Client: The target is DNA recombination-mediator protein A from Cyanophyceae: MSQQSLDTITISDPSLDTLTQELAVIQQISSRRIALLGSRHVPIMHQQLIEMMSYALVLAGNRLLTSGAIGTNSAAIKGAMRADSNLLTVILPQSLSRQPQESRNQLEKVVHLIENTKNDHLSLGEASALCNSEIISRCDQLICFAFHDSNTLLQTCQEAEEQRKIVTLFYFD

The starting minibinder is: MLPDIISFLLSKLEKKEKEKIKKVDEKFEEVVAAADSGEGSLKEILDKLIDALAEYLKIVRIRR

How does it sit?

Consultant: All structures and binding effects here are computed estimates, untested by experiment. Two binder helices lie against a largely nonpolar, helical face of the target. The second supplies L42, L46, L49, I50, L53 and Y56, with L57 just beyond it. From the first, F28 rests on target M52 and Y55, and E29 forms a salt bridge with target R82.

Client: What does L53Y do to the binder?

Consultant: Predicted affinity is far lower. Binder L53 nestles among target L23, M52 and M53, where tyrosine is probably too bulky. The mutant cannot be placed reliably.

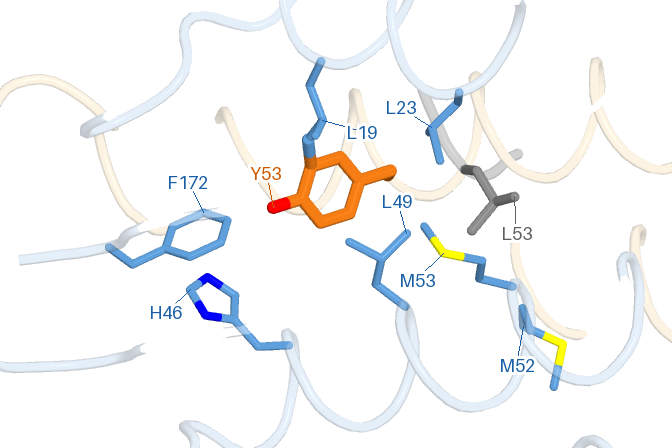
L53Y near target L23, M52 and M53, with the old side chain gray, the new one orange and target residues blue. Each close-up shows one of several predicted models, with close polar atoms joined by dashes; only those that persist from model to model count as bonds in the text.

Client: And I50R?

Consultant: Predicted affinity is higher, making this the parent sequence for further replacements. Arginine keeps isoleucine's contacts with target L23 and Q27 but loses I26. A long chain with a polar tip may suit this mixed surface.

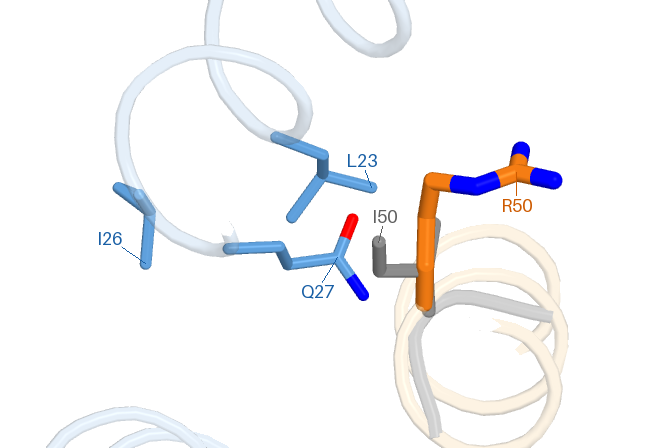
I50R beside target L23, I26 and Q27.

Client: What about I45K+L49V?

Consultant: This mutant has much lower predicted affinity. Binder position 45 only grazes target L59 either way, and valine still meets target Y55 and A56. The shorter side chain may fill that space poorly, but neither replacement is isolated.

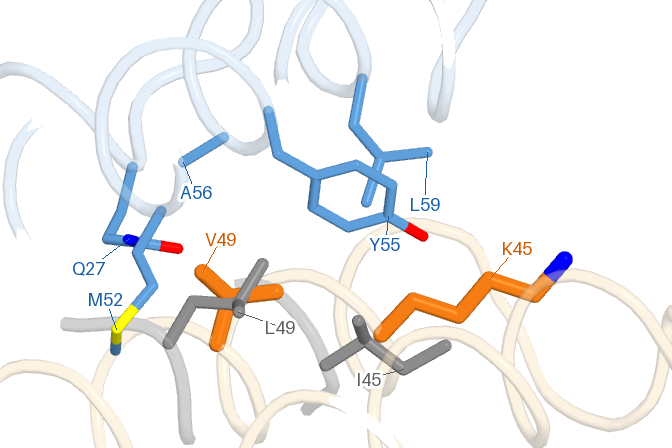
I45K+L49V near target Y55, A56 and L59.

Client: How does L57I fare?

Consultant: It lowers predicted affinity. This loop residue keeps target L19, L23 and L49 but loses F170, suggesting that leucine's reach matters.

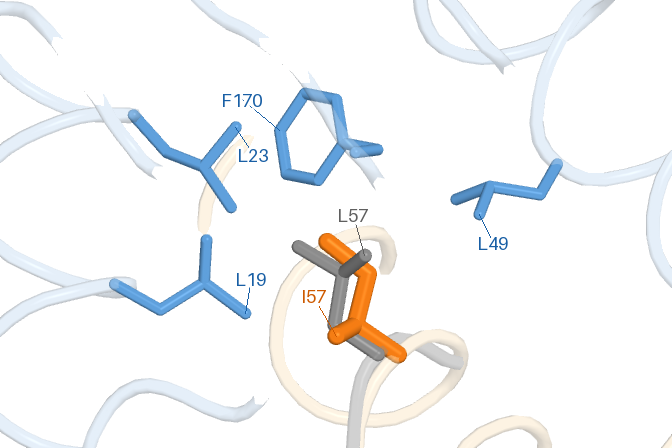
L57I among target L19, L23, L49 and F170.

Client: And V24M+L57E?

Consultant: Predicted affinity falls sharply. Position 24, in the binder's first helix, loses a faint contact with target M52. Glutamate retains only target L19 from leucine's four partners and approaches the negative D17 there. Lost packing and repulsion are plausible causes, though V24M may contribute.

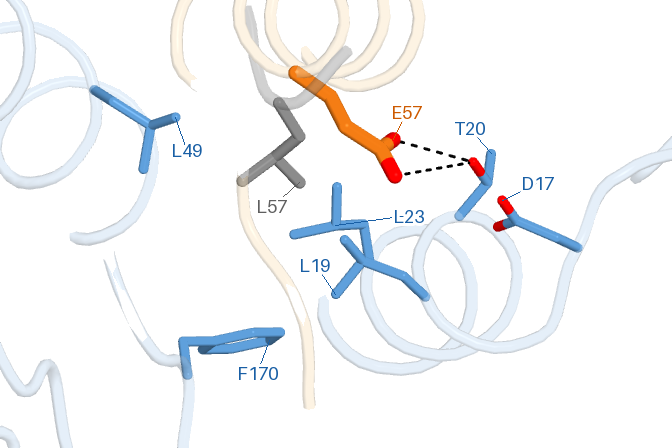
L57E near target D17, L19, L23, L49 and F170.

Client: What happens with L46I?

Consultant: Affinity is predicted to be lower. Isoleucine holds target L59 and A60 but loses I29, while binder R50 loses packing against target Q27. Branching near the backbone seems to cost reach again.

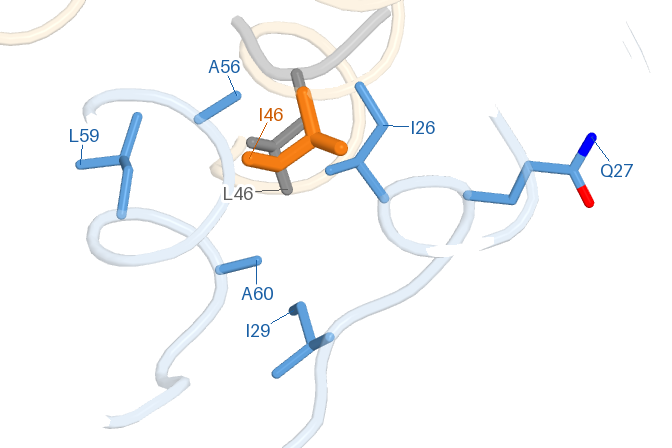
L46I beside target I29, L59 and A60.

Client: And L49N?

Consultant: Predicted affinity is far lower, and no dependable binding arrangement emerges. Leucine lies against target Y55 and A56, a patch that probably offers a polar amide little compensation for shedding water.

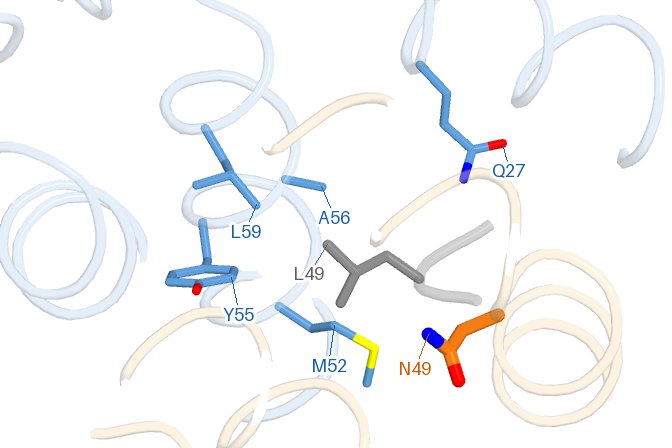
L49N laid onto the parent's pose, near target Y55 and A56.

Client: What does A52L give?

Consultant: Higher predicted affinity, so it joins I50R in the parent sequence. Alanine, on the second helix, scarcely reaches target M52, whereas leucine settles against it, probably burying more nonpolar surface. Binder V32 also gains contact with target R82.

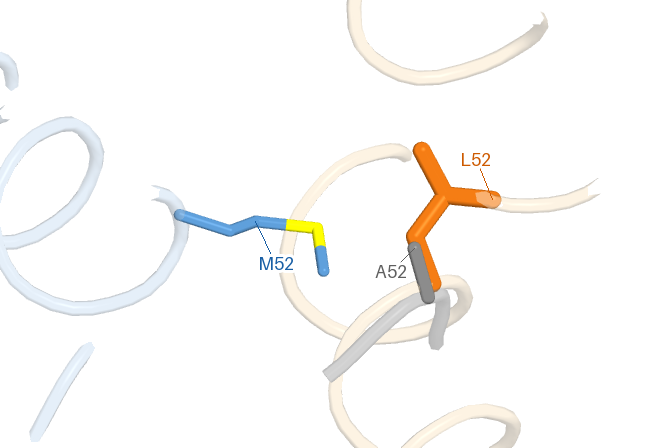
A52L beside target M52.

Client: What about R64Q, in the binder's tail?

Consultant: Predicted affinity is about the same, and the parent stays. Arginine has no stable partner here; glutamine touches target F172 and D173 and hydrogen bonds to the latter's backbone. Binder V32 loses target R82, possibly offsetting that.

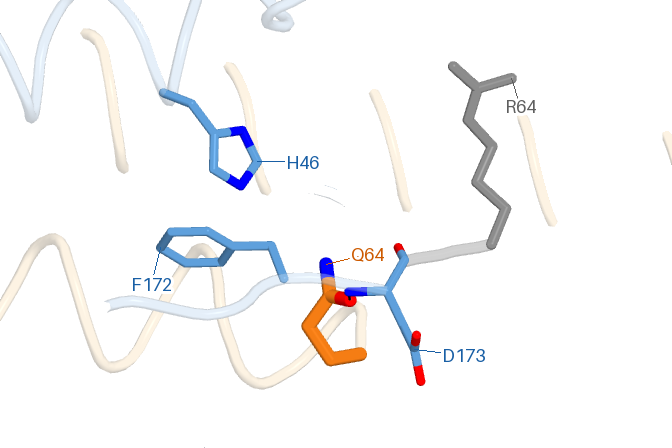
R64Q near target F172 and D173, with the old binder laid onto the new pose.

Client: And L52I?

Consultant: There is little change in predicted affinity, so leucine remains. Isoleucine only brushes target M52, and binder V32 loses target R82, while binder V60 gains target M45. Close contact with M52 may therefore be only part of the benefit of replacing alanine.

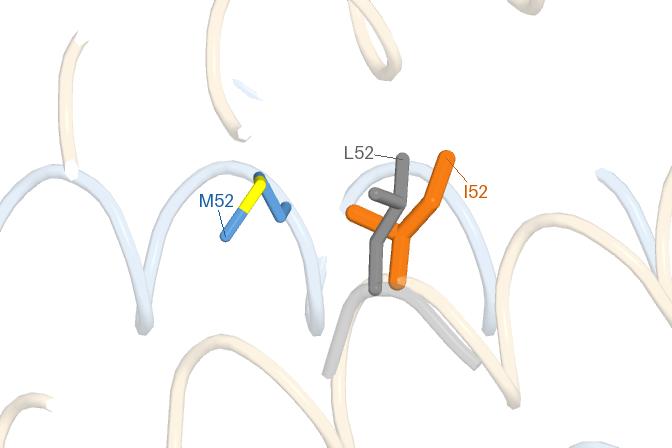
L52I beside target M52.

Client: How does R63H+R64Q compare?

Consultant: It roughly matches the parent's predicted affinity and is not kept. Where neither arginine has a lasting contact, histidine meets target M45 and glutamine target F172. Binder L52, however, comes off target M52.

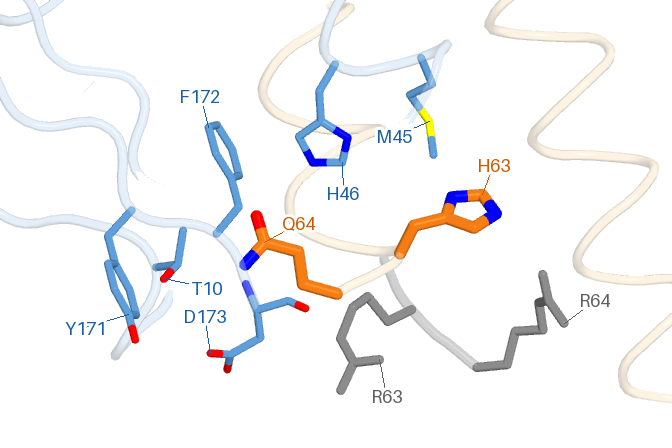
R63H+R64Q near target M45 and F172, with the old binder laid onto the new pose.

Client: What about L53I?

Consultant: Predicted affinity holds level, and the parent stands. Isoleucine keeps target L23, M52 and M53 and adds I26. Binder V24 takes over from L52 against target M52, and binder Y56 loses target Q48. Position 53 seems to accept a side chain of leucine's size.

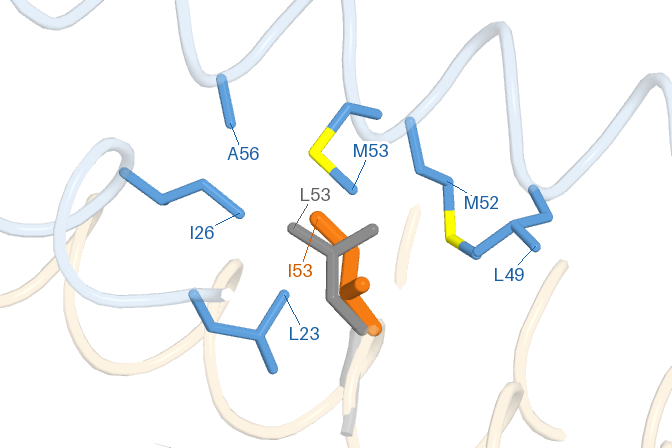
L53I among target L23, I26, M52 and M53.

Client: And F28I+L49M?

Consultant: The pair lowers predicted affinity. Isoleucine keeps target M52 and methionine target A56, but both positions lose target Y55 and the binder shifts. Uncovering that aromatic ring may be the cost, though neither replacement can be blamed alone.

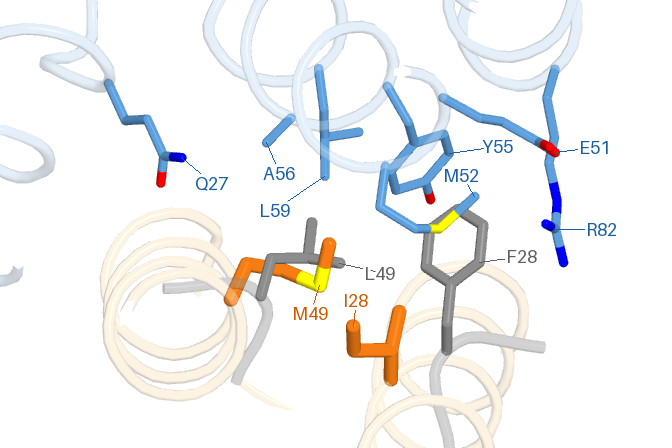
F28I+L49M around target M52, Y55 and A56.

Client: What comes of D47N+R50K?

Consultant: Predicted affinity is essentially unchanged, so neither is retained. Asparagine hydrogen bonds to target Q27, which aspartate hardly reaches. Lysine keeps target L23 and Q27 and adds I26, but lacks arginine's hydrogen bond to Q27. The exchanges may cancel.

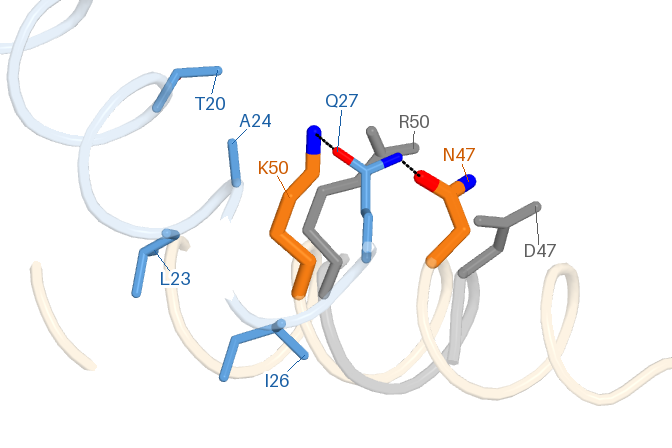
D47N+R50K beside target L23, I26 and Q27.

Client: And I45Q+Y56H?

Consultant: Predicted affinity is higher, and both enter the parent sequence. Position 45 still just skims target L59. Histidine keeps target M45 and L49, but gives up tyrosine's packing with Q48 and M52 and its hydrogen bonds to Q48 and the M45 backbone. The binder shifts: its K20, V24 and F28 gain target M45, Q48 and E51, respectively, while its R50, L53 and L57 shed some contacts. A smaller ring may let the first helix settle closer, but the two replacements cannot be separated.

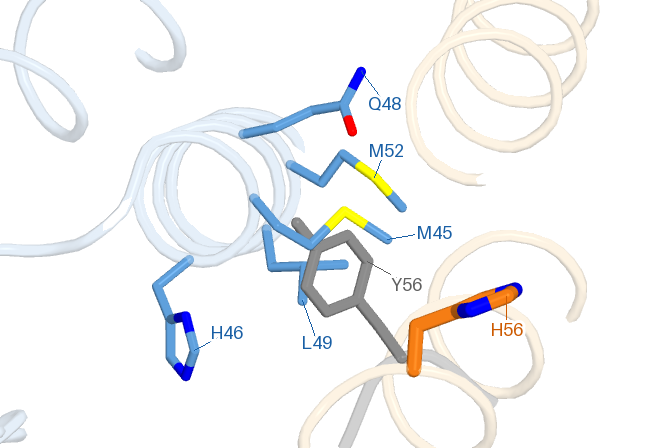
Y56H near target M45, Q48, L49 and M52.

Client: What does L53I do in this parent?

Consultant: Predicted affinity again hardly moves, and leucine stays. Isoleucine trades target L49 for L23 while holding M52 and M53, apparently an even swap of nonpolar contacts.

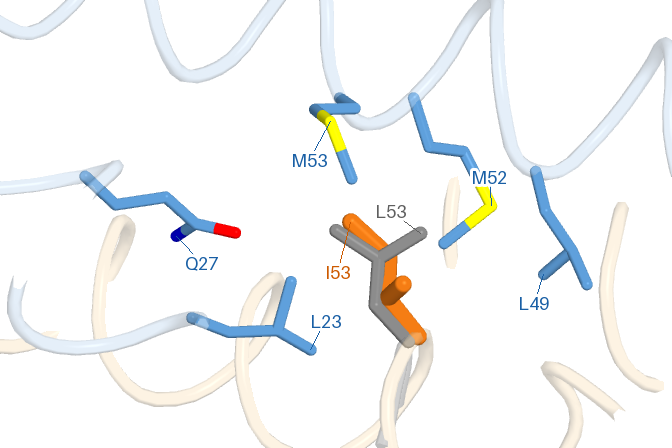
L53I among target L23, L49, M52 and M53.

Client: And R63F?

Consultant: Predicted affinity is similar, so it is not adopted. In this parent, binder R63 touches target T8 and L169 and forms a salt bridge with target E161. Phenylalanine loses the bridge and exchanges T8 for T10, but preserves a backbone hydrogen bond with L169. Backbone pairing may matter more than the side chain here.

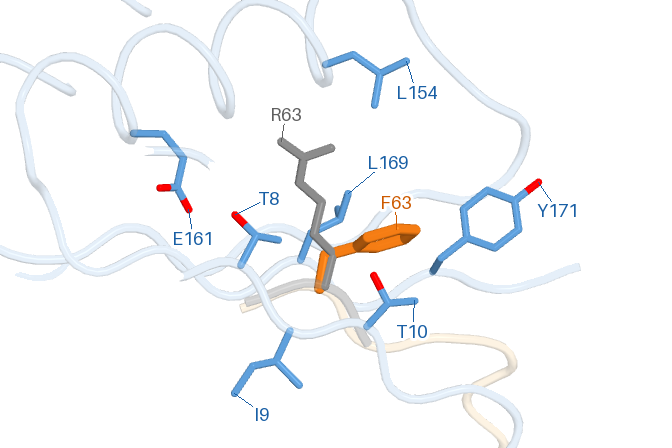
R63F near target T8, T10, E161 and L169.

Client: Which design comes out best overall?

Consultant: The one carrying I45Q+I50R+A52L+Y56H: MLPDIISFLLSKLEKKEKEKIKKVDEKFEEVVAAADSGEGSLKEQLDKLRDLLAEHLKIVRIRR

Its predicted affinity is far higher than the starting design's, and its interface is modeled with confidence. The helices cover the nonpolar face, while binder residues 58 and 60 to 64 make backbone hydrogen bonds with target I9, I11, D13, L169, Y171 and D173.

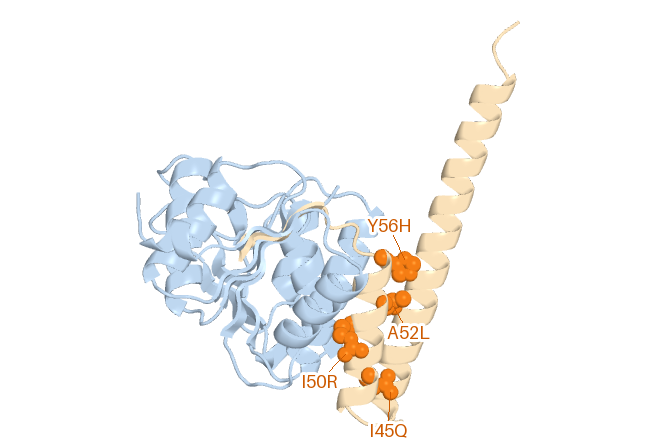
The final complex, with the target pale blue, the binder pale orange and the side chains of I45Q+I50R+A52L+Y56H as orange spheres.

Client: So what does this target want from a binder?

Consultant: The predictions favor a leucine-rich core: binder L46 against target I29, L59 and A60; binder L49, alongside F28, against target Y55; leucine or isoleucine at 53 against target M52 and M53; and binder L57 against target L23 and L49. Around that core, they favor arginine at binder position 50 (or lysine together with N47), leucine or isoleucine at 52, and H56 together with Q45. The tail pairs through its backbone and tolerates the replacements tried at 63 and 64. The predictions disfavor tyrosine at 53, asparagine at 49 and isoleucine at 46 or 57. On the evidence of paired replacements only, they also argue against glutamate at 57, valine or methionine at 49, and removing the ring at 28.